# Mutating a nanobody against a HIT domain-containing protein

The target is a HIT domain-containing protein from an Actinomycetes bacterium.

Target sequence: MLAREGEHVAKGDGFVAIRDINPQADVHLLVLPERHVDTFRDVSAFTPDESSRMLAFIADTARQAGLEDYRVIVNAGAGAGQTVFHLHWHILGWTGGDAPGMVGV

Starting nanobody (both chains are numbered sequentially): QVQLQESGGGLVQAGGSLRLSCAASGNIDDFFMVGWYRQAPGKERELVAGIILGVIIFYADSVKGRFTISRDNAKNTVYLQMNSLKPEDTAVYYCAVVPSPSSGSGDSYYYWGQGTQVTVSS

Predicted structure:
Amino acid sequence: MLAREGEHVAKGDGFVAIRDINPQADVHLLVLPERHVDTFRDVSAFTPDESSRMLAFIADTARQAGLEDYRVIVNAGAGAGQTVFHLHWHILGWTGGDAPGMVGV
Amino acid sequence: QVQLQESGGGLVQAGGSLRLSCAASGNIDDFFMVGWYRQAPGKERELVAGIILGVIIFYADSVKGRFTISRDNAKNTVYLQMNSLKPEDTAVYYCAVVPSPSSGSGDSYYYWGQGTQVTVSS
């Protein structure tokens, strides 16, 4: 099956959260807007309300996943490691030890 | 390992239609994205259409309204229906799958097919 439907960790307000199938941390979640935006550089296409809801959704997703301390990463552009050109945020948490300095997202 | 094979390309007159197929083999059950890319002579490869998480479908502006991406999970096949073709759509079309958007170690973030030529004559 190419890309499974219905395995979302959270969904609402125009955003979806899923688990990364190749996690780079003990907990690795992805948050994406449902509407298409290529990169973080293009967030000016969001209204202030949409931008506020996106940040709140990211924070709520981490909280509902039980993360108190976590890292939020967005890669903007191929030179920064972005490989899929639909805006997505990584939420990374470590439950069994210290967080590494760098992660390969 | 994942192998991708495109088919359905060819020569068509402007205004015509073609349907591309991408048959996937190997372990492909849990992909982040499947998509179609194209590369015209002398140009960079560009994304045409994609399906993320089975629910987010998007298109390049240049094809929106004319092209439709779809999938048949029973056949592990992705399609690109191309209508109202223009000479500017002439390119080699590639199917690609991305298991994960993470750019880290080990797992390739892109598997590519060999490509299928689409030529649109005026």

All structures here are predicted, and the binding outcomes are computed from them, not measured.

## Round 1: Met33→Ser + Asp107→Leu

Does Met33→Ser + Asp107→Leu bind the target more tightly than its parent, the starting nanobody?

Prediction: No, binding is weaker.

In the parent, Met33 in CDR1 grazes target Val84, and Asp107 in CDR3 grazes target Asn22. The variant cannot be placed reliably on the target, and these faint contacts do little to explain why. The parent stays.

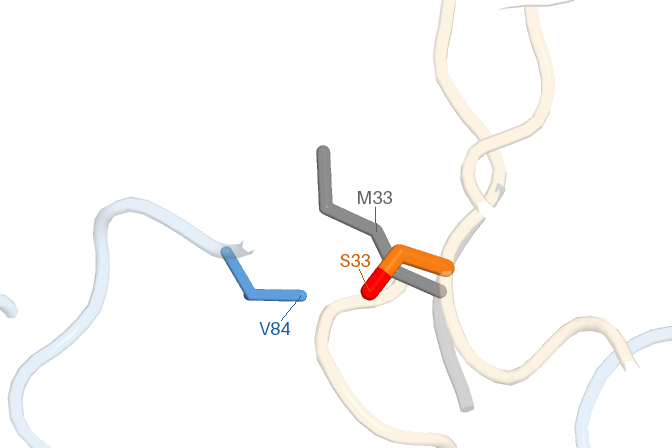
Met33→Ser near target Val84, with the old side chain gray, the new one orange and the target blue. Only one of the repeated predictions is pictured each time, with dashes for its possible hydrogen bonds; only those that persist from model to model count as bonds in the text.

## Round 2: Val98→Arg + Ser100→Ala

Is Val98→Arg + Ser100→Ala predicted to strengthen or weaken binding?

Prediction: It weakens binding greatly.

In the parent's CDR3, Val98 rests against target Val84 and Ser100 hydrogen-bonds to target Asp20. No convincing complex emerges for the variant. Arginine may fit poorly at a hydrophobic contact, and alanine lacks the hydroxyl for that bond. Both mutations are dropped.

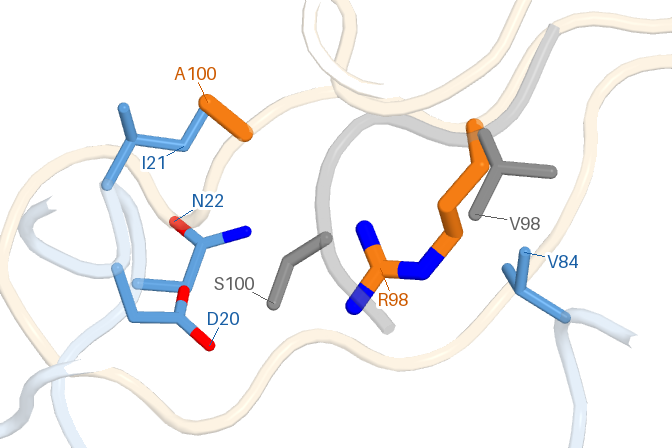
Val98→Arg + Ser100→Ala laid onto the parent's pose, with target Asp20, Ile21, Asn22 and Val84.

## Round 3: Phe32→Tyr + Asp107→Tyr

Could you tell me whether Phe32→Tyr + Asp107→Tyr improves affinity?

Prediction: No, affinity drops.

Phe32 in CDR1 sits against the target's hydrophobic Ile18, Leu30, Leu32 and Val84. As the pose shifts, Tyr32 keeps only Val84 of these, meeting Ile21 and hydrogen-bonding to Asn22 instead. The patch may disfavor a hydroxyl. Tyr107 trades a faint contact with target Asn22 for faint ones with Thr83 and Gly104. The parent stays.

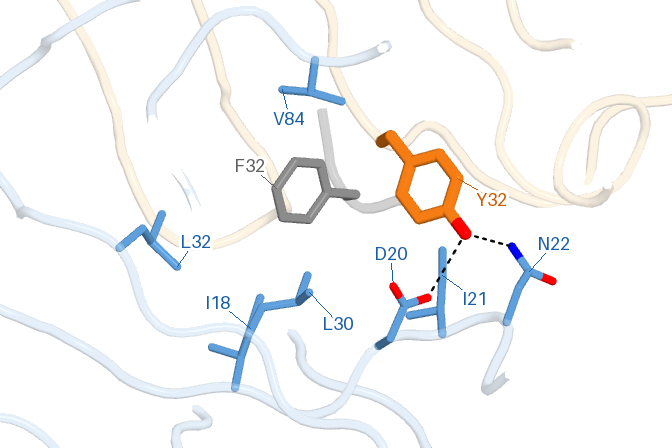
Phe32→Tyr among target Ile18, Ile21, Asn22, Leu30, Leu32 and Val84.

## Round 4: Ile28→Leu + Phe58→Ser

What would you expect from Ile28→Leu + Phe58→Ser?

Prediction: Weaker binding is likely.

Ile28 in CDR1 only brushes target Met1 and Leu2, while Phe58 in CDR2 lies against target His36. The variant's placement is uncertain. Losing the aromatic ring seems the likelier cause, though the pair cannot be separated. Neither is kept.

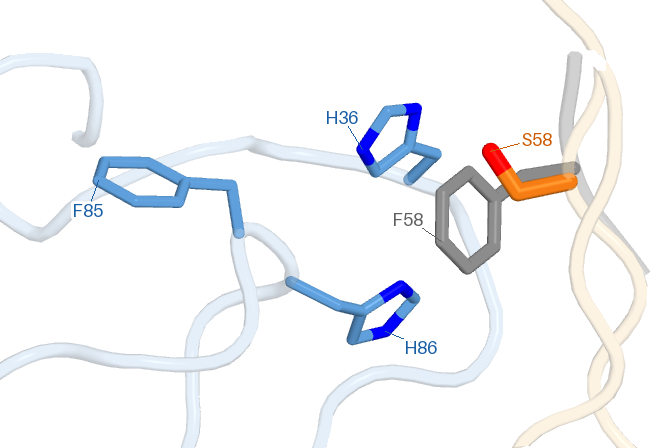
Phe58→Ser beside target His36, Phe85 and His86.

## Round 5: Met33→Val + Gly54→Leu

Does Met33→Val + Gly54→Leu retain, exceed or fall short of the parent's binding?

Prediction: It falls far short.

Met33 lightly touches target Val84, and Gly54 in CDR2 skims target Ala3, Arg4 and Glu5. The variant has no dependable pose. Leucine could crowd the target or strain a loop that needs glycine's flexibility. The parent stays.

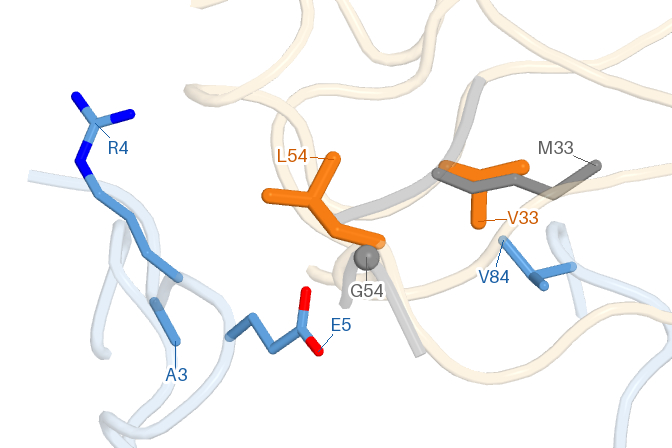
Met33→Val + Gly54→Leu with target Ala3, Arg4, Glu5 and Val84.

## Round 6: Ser102→Asp + Ser103→Thr

Does Ser102→Asp + Ser103→Thr bind more tightly than the parent?

Prediction: Yes, it binds more tightly.

In CDR3, Ser102 hydrogen-bonds to target Asp20. Asp102 instead bonds to target Asn75, Thr83, His88 and His90 and lies against Gln82. A carboxylate suits this cluster of potential hydrogen-bond donors, which probably explains the gain. Thr103 gives up serine's bond to the backbone of target Val105 and just grazes target Gly104. This variant becomes the parent.

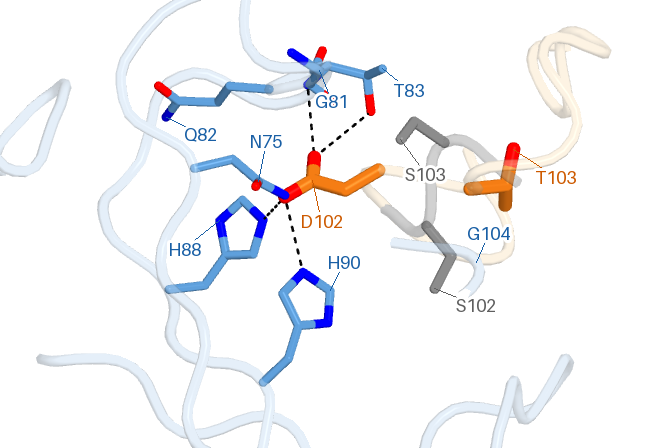
Ser102→Asp + Ser103→Thr with target Asn75, Gln82, Thr83, His88, His90 and Gly104.

## Round 7: Ile56→Leu + Gly104→Asn

Should Ile56→Leu + Gly104→Asn strengthen or weaken binding?

Prediction: It should weaken it.

Leu56 in CDR2 touches target Leu32 and Glu34, just as isoleucine does. Asn104 in CDR3 preserves the backbone hydrogen bond to the target's Gly104 and adds packing there. The contacts leave the decline unexplained, and the parent stays.

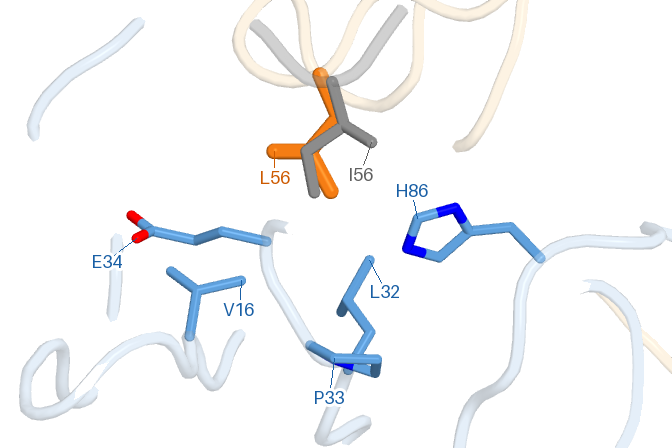
Ile56→Leu near target Val16, Leu32, Glu34 and His86.

## Round 8: Leu53→Ile + Asp102→Leu

Does Leu53→Ile + Asp102→Leu improve affinity?

Prediction: No, affinity drops sharply.

Leu53 in CDR2 contacts target Val16, Ile18 and Leu32, while Asp102 bonds to target Asn75, Thr83, His88 and His90. No trustworthy pose is found. Isoleucine is a conservative swap, so suspicion falls on Leu102, whose side chain cannot hydrogen-bond. Both are discarded.

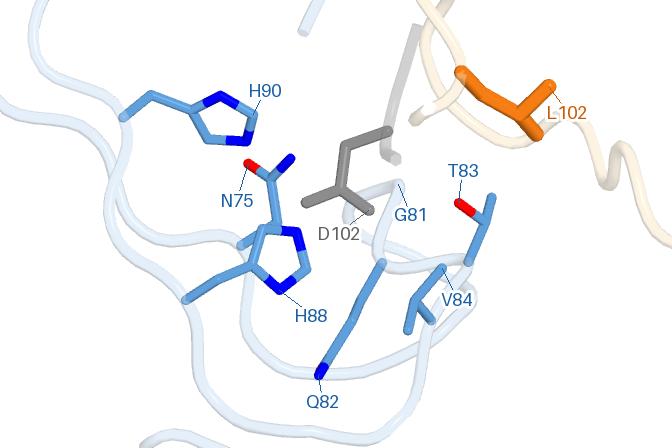
Asp102→Leu with target Asn75, Thr83, His88 and His90.

## Round 9: Phe32→Leu + Leu53→Met

What would you expect if Phe32→Leu + Leu53→Met were applied?

Prediction: Expect weaker binding.

The binder's Phe32 contacts target Leu30, Leu32, Val84 and His88, but its leucine replacement reaches only Val84. Met53 leaves target Val16 and spreads across all four. The pose shifts, and binder Ser100 loses its bond to target Asp20. Methionine may be a poor stand-in for the ring on this patch. The parent stays.

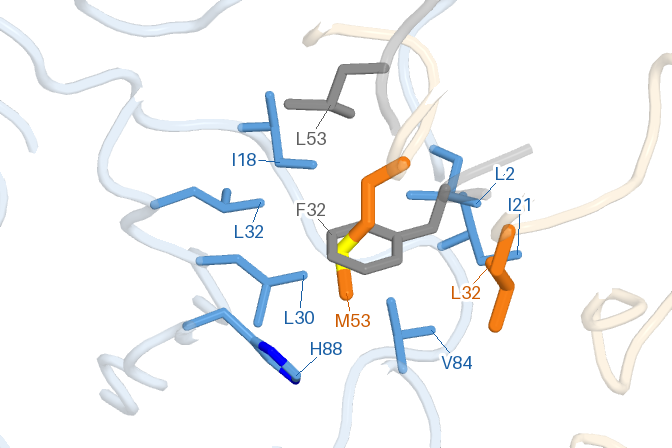
Phe32→Leu + Leu53→Met with target Ile18, Leu30, Leu32, Val84 and His88.

## Round 10: Ile28→Trp + Met33→Tyr

Does Ile28→Trp + Met33→Tyr match, exceed or fall short of the parent's binding?

Prediction: It exceeds it.

Ile28 touches target Met1, whereas Trp28 has no lasting target contact. Tyr33 rests on target Val84, as methionine does. Elsewhere, binder Ile52, Ile56 and Thr103 gain contacts with target Leu32, His86 and Gln24 respectively, while the backbone bond between the two Gly104 residues disappears. The benefit may be indirect, through loop shape. Both mutations carry forward.

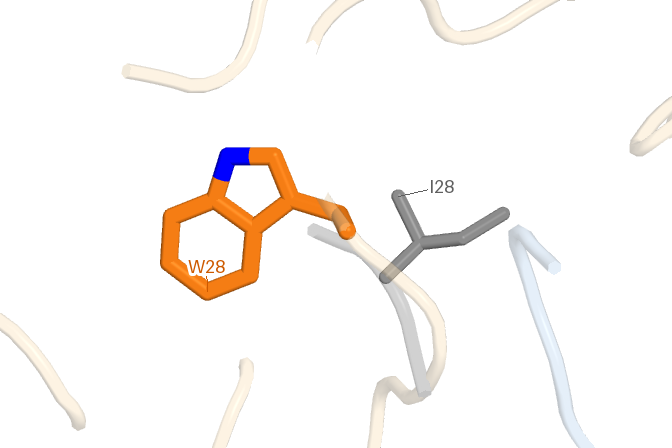
Ile28→Trp, with the old binder laid onto the new pose and no target residue close enough to draw.

## Round 11: Leu53→Glu + Ile57→Thr

Does Leu53→Glu + Ile57→Thr bind more tightly than the parent?

Prediction: Yes, binding is tighter.

Glu53 lies against target Ile18, as leucine does, and neither residue at CDR2 position 57 holds a stable target contact. Both swaps make the loop more polar, but the contacts do not account for the gain. This variant is the new parent.

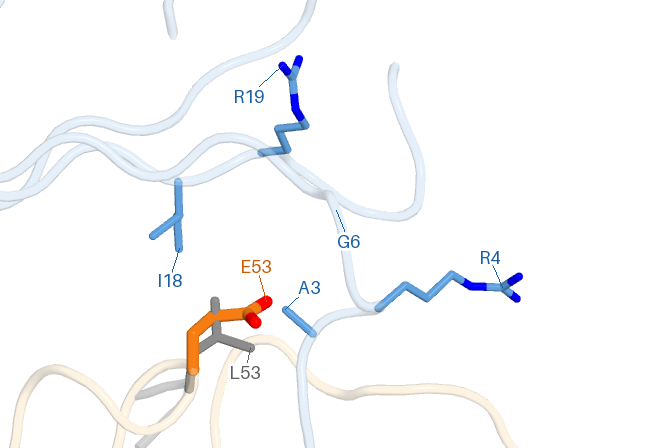
Leu53→Glu near target Arg4, Ile18 and Arg19.

## Round 12: Asp30→Gln + Asp102→Val

Is Asp30→Gln + Asp102→Val expected to strengthen or weaken binding?

Prediction: It weakens binding severely.

Val102 merely touches target Thr83, giving up aspartate's hydrogen-bond network. Gln30 in CDR1 keeps target Ile21 and exchanges Leu2 for Arg4. The pose shifts, and binder Phe32 leaves target Ile18 and Leu32. As in round 8, a nonpolar residue in the polar pocket is the likely problem. The parent stays.

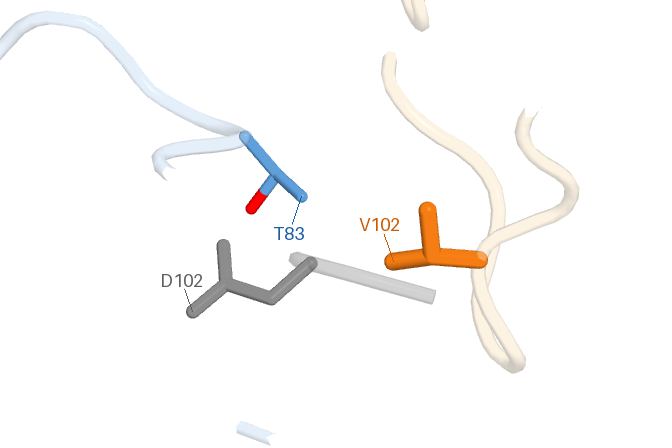
Asp102→Val beside target Thr83, with the old binder laid onto the new pose.

## Round 13: Tyr33→Phe + Tyr110→Phe

Can you say whether Tyr33→Phe + Tyr110→Phe improves affinity?

Prediction: No, affinity falls.

Each mutation removes a hydroxyl. Phe33 still meets target Val84, but Phe110 in CDR3 can only rest against target Thr83, whose backbone Tyr110 hydrogen-bonds to. That missing bond plausibly contributes. Binder Asp107 also loses target Asn22. Both tyrosines stay.

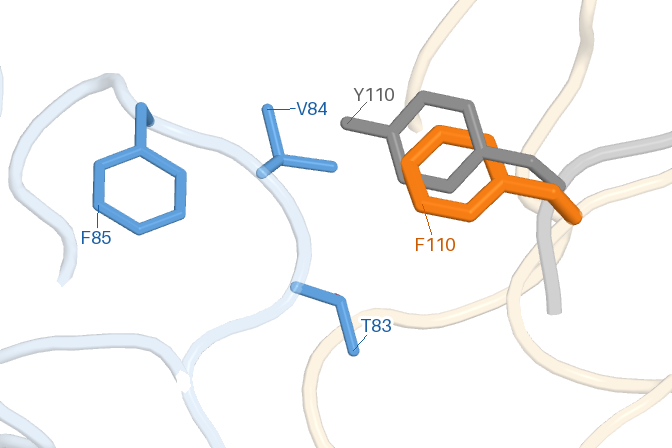
Tyr110→Phe beside target Thr83, Val84 and Phe85.

## Round 14: Val34→Phe + Ile56→Leu

What would you expect from Val34→Phe + Ile56→Leu?

Prediction: Much weaker binding is likely.

Neither residue at CDR1 position 34 steadily contacts the target. Leu56 keeps target Leu32, Glu34 and His86 and adds Val16, but binder Phe32 loses target Leu32. Bulky Phe34 might distort the nanobody, although Leu56 also accompanies the decline in round 7. Neither is kept.

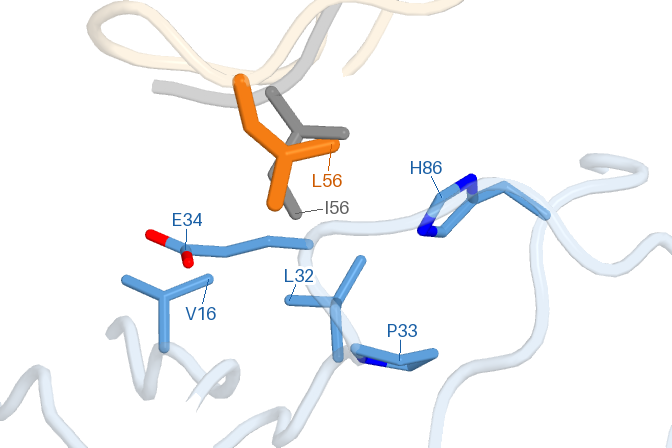
Ile56→Leu among target Val16, Leu32, Glu34 and His86.

## Round 15: Ile56→Phe + Asp107→Leu

Does Ile56→Phe + Asp107→Leu retain, exceed or fall short of the parent's binding?

Prediction: It falls short by a wide margin.

Phe56 adds target Val16 to isoleucine's contacts, while Leu107 loses target Asn22. The pose shifts, pulling binder Phe32 off target Ile18 and Leu32 and bringing binder Glu53 near the like-charged target Asp20. Lost packing and repulsion may outweigh the added contact. The parent stays.

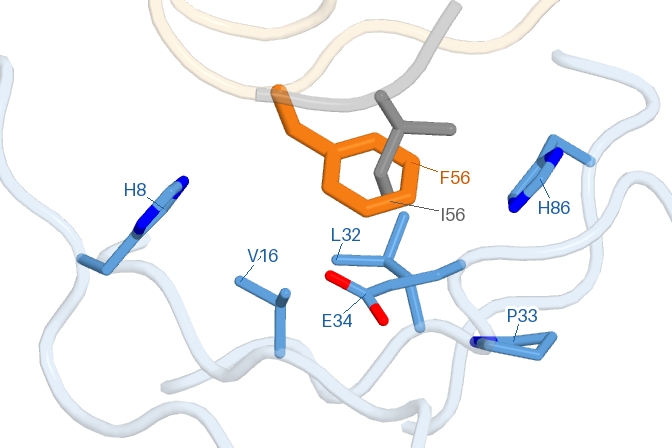
Ile56→Phe among target Val16, Leu32, Glu34 and His86.

## Round 16: Asp30→Glu + Glu53→Thr

Does Asp30→Glu + Glu53→Thr bind more tightly than the parent?

Prediction: No, binding is essentially unchanged.

Asp30 lies against target Leu2 and Ile21. Glu30 only brushes these and Met1, while binder Phe31 picks up target Leu2. Thr53 keeps target Ile18, suggesting that position 53 does not need a charge. The parent is retained.

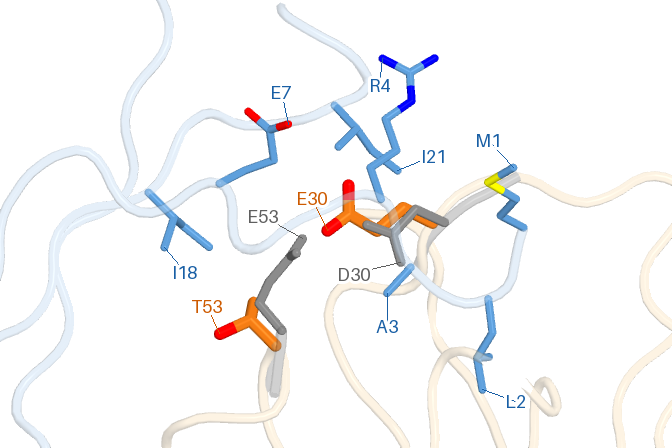
Asp30→Glu + Glu53→Thr with target Met1, Leu2, Ile18 and Ile21.

## Round 17: Asp30→Tyr + Tyr33→Trp

Should Asp30→Tyr + Tyr33→Trp strengthen or weaken binding?

Prediction: It should weaken it.

Tyr30 adds target Ala3 and Arg4 to aspartate's contacts, and Trp33 still meets target Val84. Other binder residues gain contacts with the target's N-terminus, but binder Phe58 loses target His86. Extra contact with a possibly flexible chain end may be worth little. The parent stays.

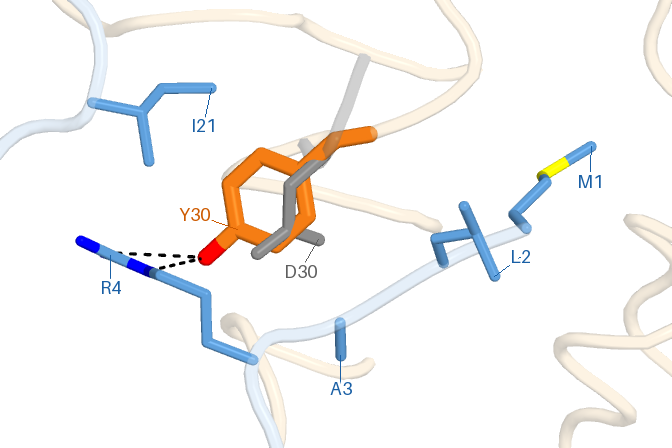
Asp30→Tyr with target Met1, Leu2, Ala3, Arg4 and Ile21.

## The resulting design

The best design comes from round 11 and carries Ile28→Trp + Met33→Tyr + Leu53→Glu + Ile57→Thr + Ser102→Asp + Ser103→Thr. Its interface is modelled with confidence, and it is predicted to bind far better than the starting nanobody.

Final sequence: QVQLQESGGGLVQAGGSLRLSCAASGNWDDFFYVGWYRQAPGKERELVAGIIEGVITFYADSVKGRFTISRDNAKNTVYLQMNSLKPEDTAVYYCAVVPSPDTGSGDSYYYWGQGTQVTVSS

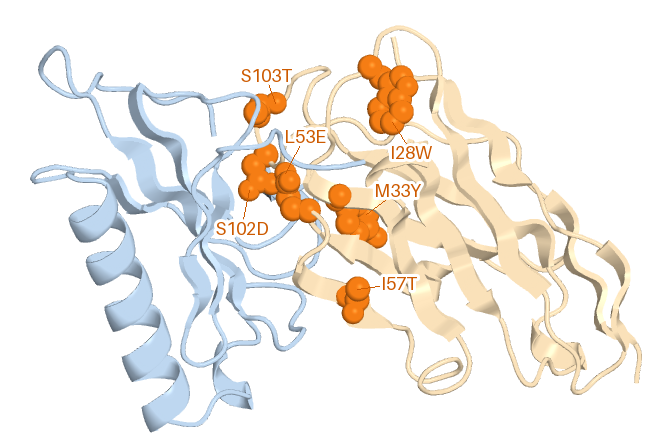
The final complex, with the target pale blue, the binder pale orange and the changed side chains as orange spheres.

## What this target wants

Every round pairs two mutations, so preferences at single positions are inferences. The predictions most clearly favor aspartate at binder position 102, hydrogen-bonded to target Asn75, Thr83, His88 and His90. Nearby, they favor hydroxyls on binder Ser100, for target Asp20 and Asn22, and on binder Tyr110, for the backbone of target Thr83.

They also favor binder Phe32 on the hydrophobic patch of target Ile18, Leu30, Leu32 and Val84, with binder Tyr33 and compact Val98 against Val84. In CDR2, Ile56 suits target Leu32, Glu34 and His86, and aromatic Phe58 suits target His36 and His86. Binder position 53 accepts glutamate or threonine, and position 30 accepts either acidic residue.

The predictions argue against nonpolar residues at binder positions 102 and 107, added bulk at 34, 54 and 98, and replacing Phe32 or Ile56, even with close relatives.